Designing a minibinder against actinomycete holo-[acyl-carrier-protein] synthase

Target, holo-[acyl-carrier-protein] synthase: MTRLGVDVLGVDELSALLNRPWFRRFVYAEEEIATAADFGPTRAQEFLAGRFAGKEAVIKVLRLGVRAGVTPAQIAILRDPDGFPSVRLRGGAALRAAQLNIGAVHLSLAHKGNLVVAVAVATDAAEL

Starting binder: MKEYSIREVFLLLSELIKKYEEAKKENPEKAKKIQEILEKVIGGIEEIGENPERLPELDEAGEILKKAIEEFKNQ

Predicted complex (target, then binder):
């Protein structure tokens, strides 16, 4: 079974929240905050908005978001060695993925002007 | 009660913060009313973040924010 999630976000839609410590703690994994800290303000805003869109796309794949105890911080969007987004599920998100028999979640992000588009695709866990 | 996504709640919160910042410049009484709502909602979200099993309570935050935005829309 293939599951899909899509999110579209204006880079500036969360500008009032992005630098607030409580918002960052709720939404982002530590690795994401550390990566953003290496950027200037404009690039950090674009990066964090993109990660938020990515997490929303993944939450749609997990189909119960807040009802299943899934938070955006539990969905770490890291970088693989080639620089592409790599999704790591933790806590409630990992438990939810297991309940759905999800083996992996793949993510792609695209930026155009003020917009970020995120697409998440889940594949089933392999049978042994 | 309406079910709110995390995205919906935070976009509504961002919008109300913008209305607060506008009100601070021209209407201190309106700004004070909005500030009280923001403090309540933000405090509730922080508590929910510390206890993920309480995440469904974000629906209440969403309703409070939606009503506040409607109340201050034409002021």
């Amino acid at each position: 079974m293939t599951r899909l999630g899509v999110d579209v976000l204006g880079v500036d839609e969360l500008s009032a929240l992005l630098n607030r410590p409580w918002f960052r703690r709720f939404v982002y994994a530590e690795e994401e905050i550390a990566t953003a800290a290496d950027f200037g303000p404009t690039r950090a805003q674009e990066f964090l908005a993109g990660r938020f869109a990515g997490k929303e796309a993944v939450i749609k794949v997990l189909r119960l978001g807040v009802r299943a105890g899934v938070t955006p911080a539990q969905i770490a969007i890291l970088r693989d060695p080639d620089g592409f987004p790599s999704v790591r599920l933790r806590g409630g998100a990992a438990l939810r993925a297991a309940q759905l028999n999800i083996g992996a979640v793949h993510l792609s992000l695209a930026h155009k002007g003020n917009l970020v588009v995120a697409v998440a695709v889940a594949t089933d866990a392999a049978e042994l | 009660m309406k079910e709110y996504s995390i995205r919906e709640v935070f976009l509504l919160l961002s919008e109300l913060i913008k209305k607060y910042e506008e009100a601070k410049k021209e209407n201190p009484e309106k700004a004070k009313k909005i500030q009280e709502i923001l403090e309540k909602v933000i405090g509730g979200i922080e508590e929910i973040g510390e206890n993920p099993e309480r995440l469904p309570e974000l629906d209440e935050a969403g309703e409070i924010l939606k009503k506040a935005i409607e109340e201050f829309k034409n002021q």

None of these binders was made or tested, so all structures and binding effects are computed predictions.

Variant 1. The predicted verdict on Phe10Gln in the binder was much weaker binding than the starting design, which served as the reference. Phe10, in the binder's first helix, had nestled among the target's Leu17, Trp22, Phe23, Phe26, Val27 and Phe52. With glutamine there, the complex could not be modelled reliably. A polar amide was probably a poor substitute for a ring in such oily surroundings, and the edit was dropped.

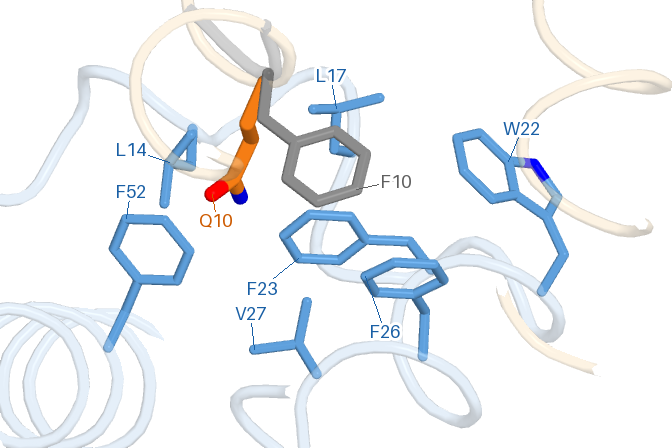
Phe10Gln laid onto the earlier pose near target Trp22, Phe23, Phe26 and Phe52, with the old side chain gray, the new one orange and target residues blue. Throughout, dashed lines are the polar contacts of just the one model drawn; only those that persist from model to model count as bonds in the text.

Variant 2. Glu3Asn and Ser14Gly together lowered predicted affinity. Glu3, in the binder's opening loop, had formed a salt bridge with target Arg67, whereas Asn3 found no lasting partner. Ser14, in the first helix, had hydrogen-bonded to the backbone of target Glu13 and rested against target Leu17, but glycine only grazed the surface. Either loss could have been responsible, and glycine also tends to loosen helices. Neither edit was kept.

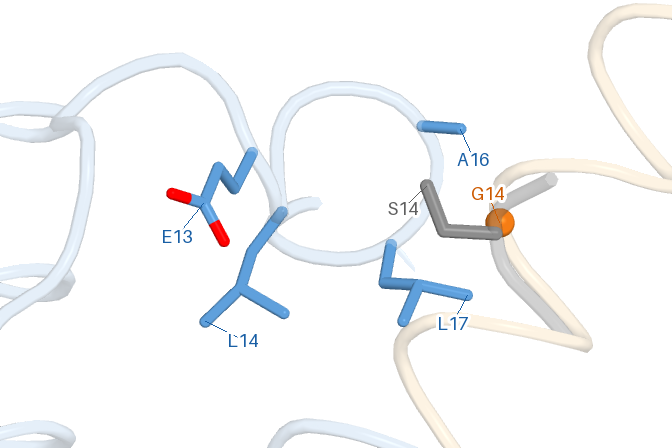
Ser14Gly beside target Glu13, Leu14, Ala16 and Leu17.

Variant 3. The Ile45Met variant was predicted to bind less readily than the reference. Ile45, in the binder's second helix, had touched target Trp22 and Phe26, while methionine reached only Trp22. Both side chains are hydrophobic, so the cost may have come from shape, with a flexible, unbranched chain settling less well against the aromatic surface. Isoleucine stayed.

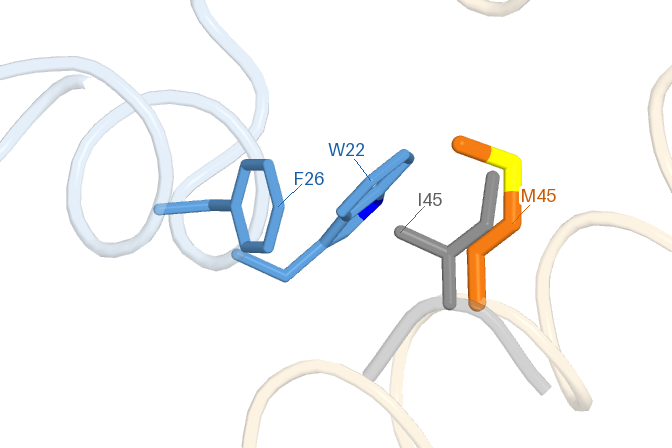
Ile45Met with target Trp22 and Phe26.

Variant 4. For Phe10Trp with Pro56Glu, the computed verdict was far worse binding. No trustworthy pose emerged, so there were no new contacts to inspect. Tryptophan may have been too large for the pocket that held Phe10. However, Pro56 in the binder's third helix, which had brushed target Val66 and Arg67, changed at the same time, so the blame could not be assigned. Both edits were discarded.

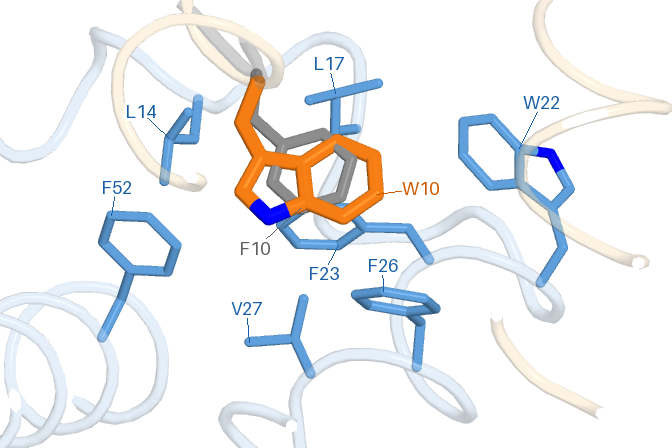
Phe10Trp among target Leu17, Trp22, Phe23, Phe26 and Phe52.

Variant 5. The Leu55Gln edit compromised predicted affinity. Leu55, in the binder's third helix, had lain across target Phe26, Val66, Gly69 and Thr71. Glutamine kept Val66 and hydrogen-bonded to the backbone of target Arg67, but gave up the rest. The new bond apparently did not repay the loss of leucine's fit to this largely nonpolar patch, and the reference was unchanged.

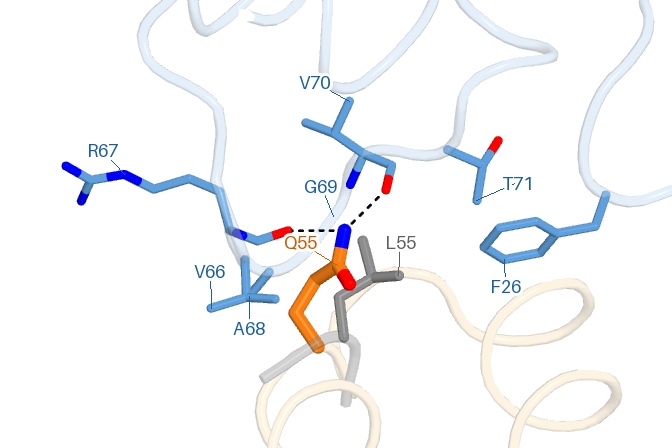
Leu55Gln near target Phe26, Val66, Arg67, Gly69 and Thr71.

Variant 6. With Arg7Thr, the binder was expected to engage the target less readily than the reference. From the first helix, Arg7 had made salt bridges to target Asp7 and Glu13 and a hydrogen bond to the backbone of target Val8. Threonine still touched target Phe52 and Glu56, hydrogen-bonding to the latter, but lost those more distant partners. This acidic area seemed to call for both length and positive charge, and the edit was not kept.

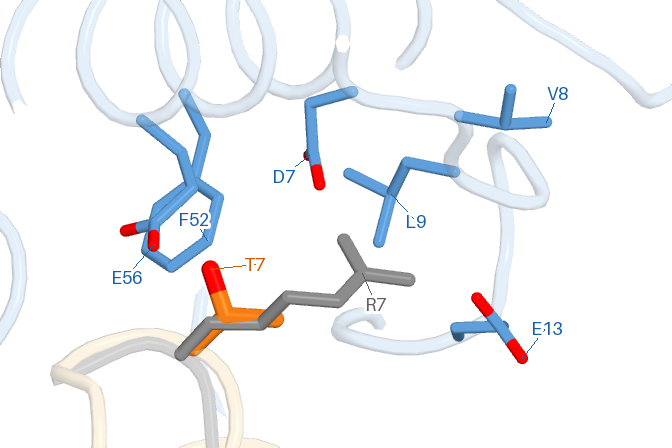
Arg7Thr with target Asp7, Val8, Glu13, Phe52 and Glu56.

Variant 7. The modelled verdict on Ser14Asn was improved binding. Serine had hydrogen-bonded only to the backbone of target Glu13. Asparagine bonded to the backbone of target Glu13, Ser15 and Ala16, and also pressed against target Leu14, Ala16 and Leu17. Its amide can both donate and accept hydrogen bonds, which probably suited this stretch of accessible backbone. Although binder Arg7 lost its salt bridge to target Glu13, this variant became the reference.

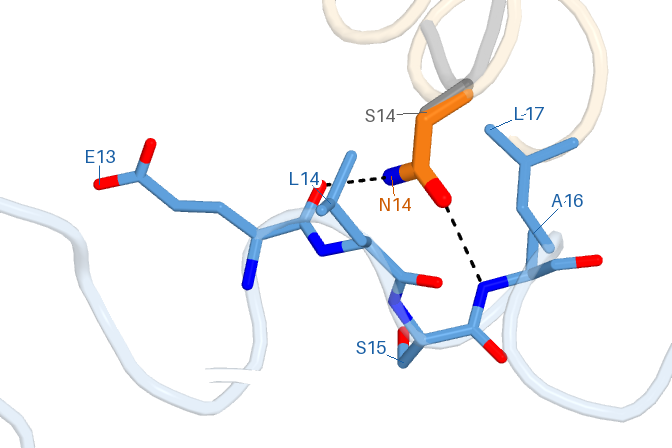
Ser14Asn along target Glu13, Leu14, Ser15, Ala16 and Leu17.

Variant 8. The Leu55Phe edit reduced computed affinity. In the new reference, Leu55 had covered target Phe26, Val66, Gly69 and Val70, but phenylalanine touched only target Ala68. Contacts shifted in the first helix as well, with binder Ile6 leaving target Phe26 and binder Leu11 leaving target Leu14. The rigid ring may have forced the binder to sit differently, suggesting that hydrophobicity alone was not enough here. Leucine was retained.

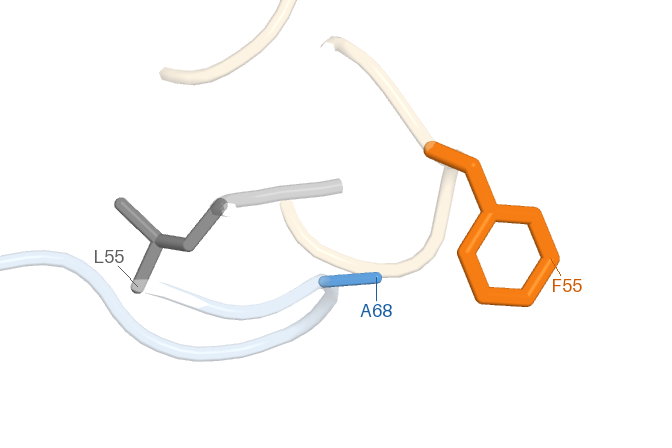
Leu55Phe beside target Ala68, with the old binder laid onto the new pose.

Variant 9. The Ile45Leu variant was predicted to bind more readily than the reference. By this stage Ile45 touched only target Trp22, and leucine did the same, so the local contacts did not explain the gain. Leucine favors helices more than isoleucine does and branches farther from the backbone, which may have seated the binder better. Elsewhere, binder Lys18 picked up a hydrogen bond to the backbone of target Asp12. Leu45 joined Asn14 in the reference.

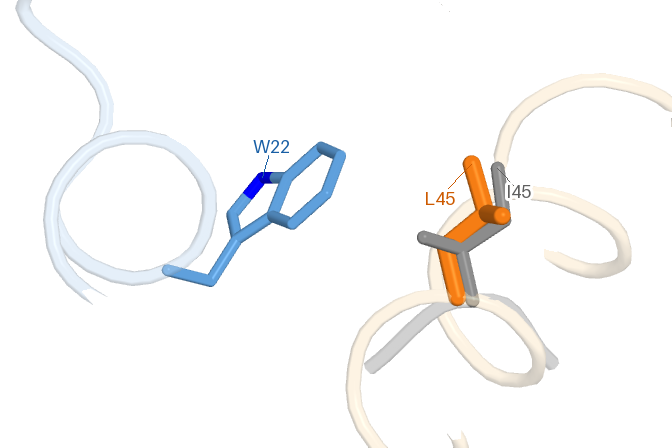
Ile45Leu against target Trp22.

Variant 10. For Glu3Gln with Ile6Leu, the predicted verdict was weaker binding. Gln3 still lay against target Arg67 but, being neutral, could not keep the salt bridge. In the binder's first helix, Leu6 traded isoleucine's contact with target Pro72 for target Phe26 and Val66, while binder Ile48 and Leu55 came away from Phe26. The lost charge pair or the rearranged packing could each have mattered, and neither edit was carried forward.

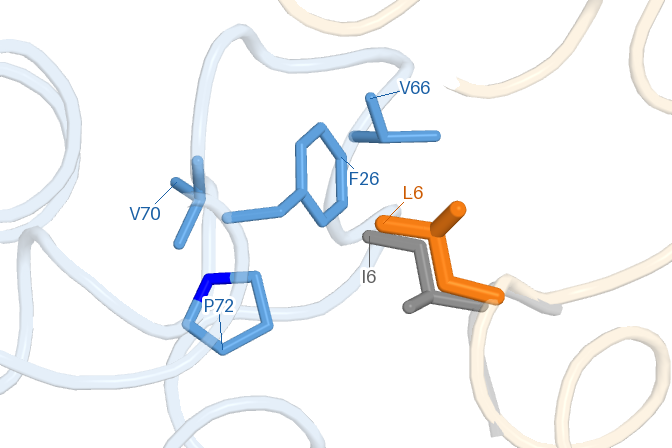
Ile6Leu near target Phe26, Val66, Val70 and Pro72.

Variant 11. Phe10Ile and Gly49Phe together weakened modelled affinity. Ile10 touched target Phe23 and Phe52 but no longer reached Leu17, Trp22, Phe26 or Val27. In the binder's second helix, Gly49 had only skimmed target Phe26, and its replacement packed against both Trp22 and Phe26. However, binder Leu45 and Ile48 lost their own contacts with those rings. The added bulk may have displaced useful packing while the pocket went underfilled. Both edits were dropped.

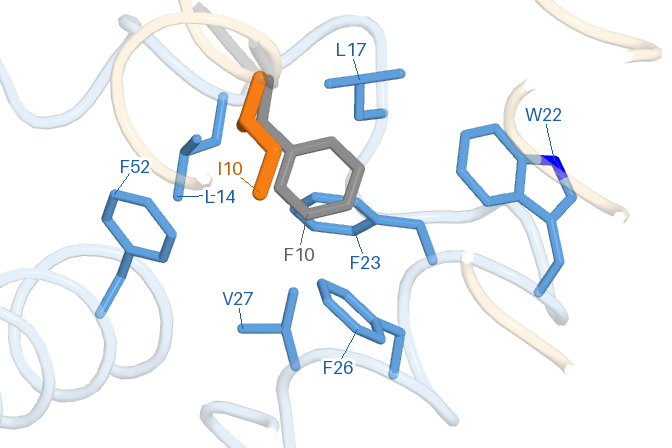
Phe10Ile among target Leu17, Trp22, Phe23, Phe26 and Phe52.

Variant 12. Carrying Asn14Ala and Leu55Met, the binder was expected to associate far less readily than the reference. Ala14 lost all of asparagine's hydrogen bonds to the target backbone and touched only target Leu17. Met55 preserved leucine's contacts and added target Thr71. That made position 14 the likelier source of the damage, although the edits were not tested separately. The reference stood.

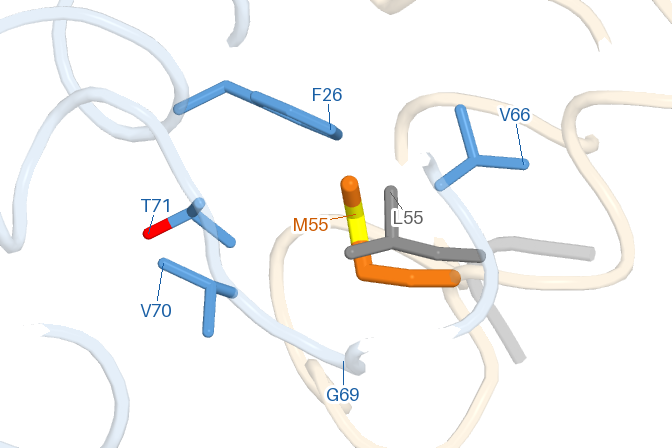
Leu55Met with target Phe26, Val66, Gly69, Val70 and Thr71.

Variant 13. The computed verdict on Asn14Ser with Asp59Leu was much worse binding. Serine fell back to its original contacts, the backbone of target Glu13 and the side chain of target Leu17. In the binder's third helix, Asp59 had no steady partner in the reference, and leucine there gained a contact with target Val66. Undoing the helpful edit from variant 7 probably hurt, but Asp59Leu may have contributed to so large a drop. Neither was kept.

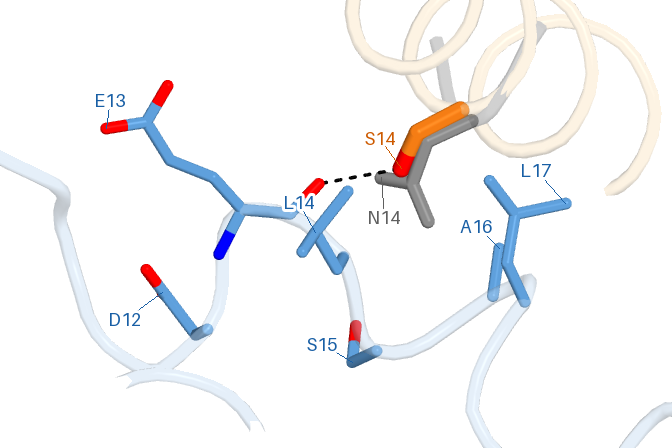
Asn14Ser beside target Glu13, Ser15, Ala16 and Leu17.

Variant 14. Phe10Trp and Leu55Tyr together sharply cut predicted affinity, and the binder could not be placed with confidence. Both edits enlarged side chains that had packed against target Phe26 and its neighbors, so crowding was a plausible cause. This fitted the earlier results with Trp10 and Phe55, though tryptophan was never tried alone. The reference kept Phe10 and Leu55.

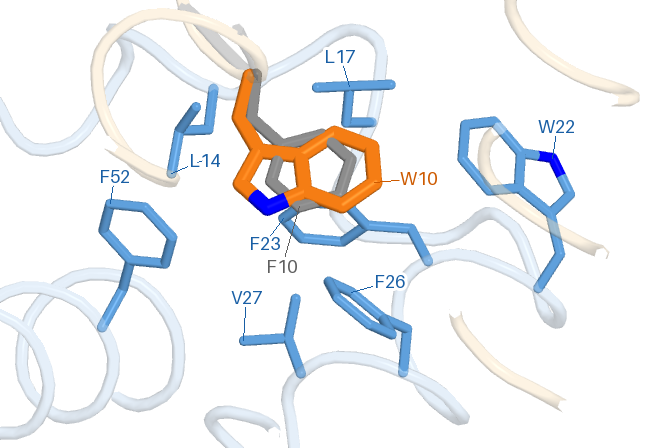
Phe10Trp with target Leu17, Trp22, Phe23, Phe26 and Val27.

Variant 15. The Leu58Tyr variant was predicted to bind far less readily than the reference. Leu58, in the binder's third helix, had made only glancing contact with target Val66, and tyrosine merely brushed target Phe26. Such a small change in contacts did not account for the drop. The larger, more polar ring might have disturbed the packing between the binder's own helices. The edit was discarded.

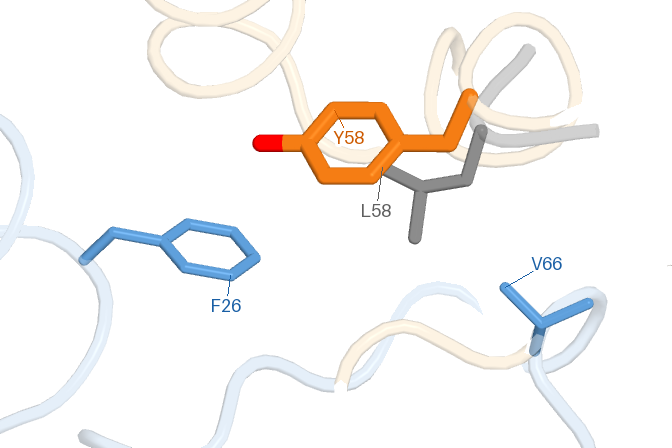
Leu58Tyr near target Phe26 and Val66.

Variant 16. For Arg7Lys with Glu46Lys, the predicted verdict was stronger binding. Lys7 reproduced arginine's salt bridge to target Asp7, its hydrogen bond to the backbone of target Val8, and its packing against target Phe52 and Glu56. Lys46, in the binder's second helix, lay against target Trp22 just as glutamate had. No new contact explained the gain, and this comparison could not divide the credit. Both edits entered the reference.

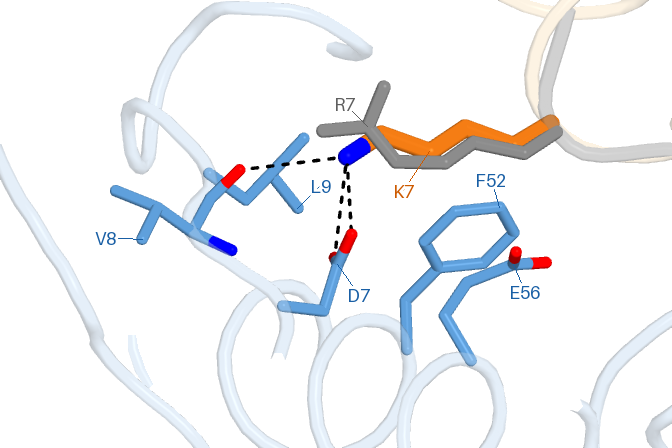
Arg7Lys with target Asp7, Val8, Phe52 and Glu56.

Variant 17. The Lys7Arg edit left predicted affinity about the same. Arginine made the same contacts as lysine, so either long, positive side chain appeared to serve. Because this variant undid Arg7Lys while keeping Lys46, it pointed to Glu46Lys as the source of the previous gain. Lysine may lie more favorably against the electron-rich ring of target Trp22 than glutamate does, though the contacts did not establish that. The reference kept Lys7.

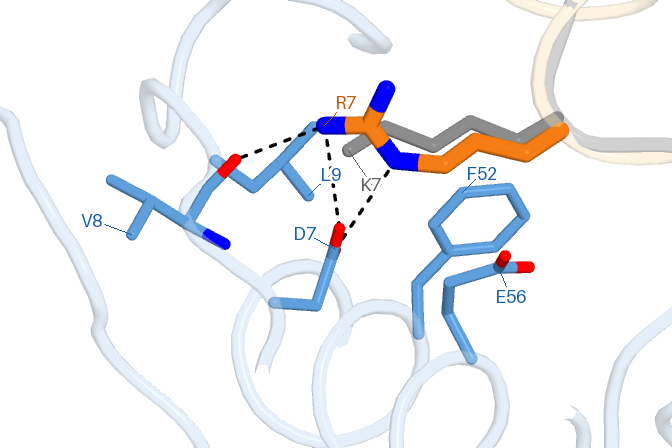
Lys7Arg with target Asp7, Val8, Phe52 and Glu56.

The best design overall was variant 16, which carried Arg7Lys, Ser14Asn, Ile45Leu and Glu46Lys. It was predicted to bind far better than the starting design, with a confidently modelled interface.

Final binder: MKEYSIKEVFLLLNELIKKYEEAKKENPEKAKKIQEILEKVIGGLKEIGENPERLPELDEAGEILKKAIEEFKNQ

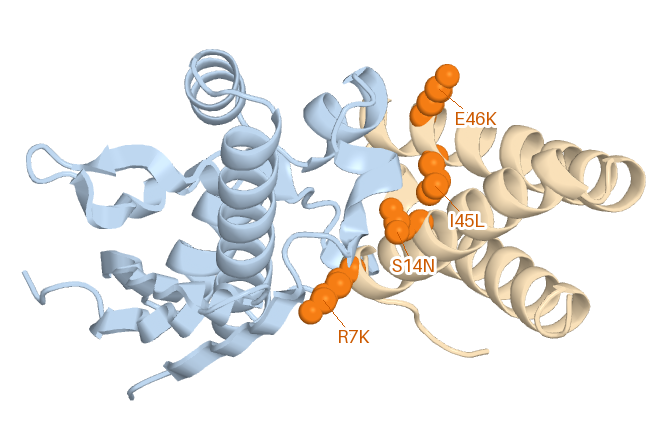
The final complex, with the target pale blue, the binder pale orange and the side chains changed by Arg7Lys, Ser14Asn, Ile45Leu and Glu46Lys as orange spheres.

For this target, the predictions favored a well-fitted hydrophobic center with specific polar contacts around it. Binder Phe10 filled the pocket formed by target Leu17, Trp22, Phe23, Phe26 and Val27, binder Leu45 lay against target Trp22, and binder Leu55 linked target Phe26 to the stretch from Val66 to Val70. Around these, the predictions favored asparagine at binder position 14 for the target backbone from Glu13 to Ala16, lysine or arginine at binder position 7 for target Asp7, and lysine over glutamate at binder position 46 beside target Trp22. The case for keeping binder Glu3 and Ile6 was less certain, since they were changed only in paired edits.

The predictions argued against glutamine at binder positions 10 and 55, a short neutral residue at 7, methionine at 45, and anything smaller than asparagine at 14. They also discouraged extra aromatic bulk, most clearly at binder positions 55 and 58 and, from paired edits only, at 10 and 49.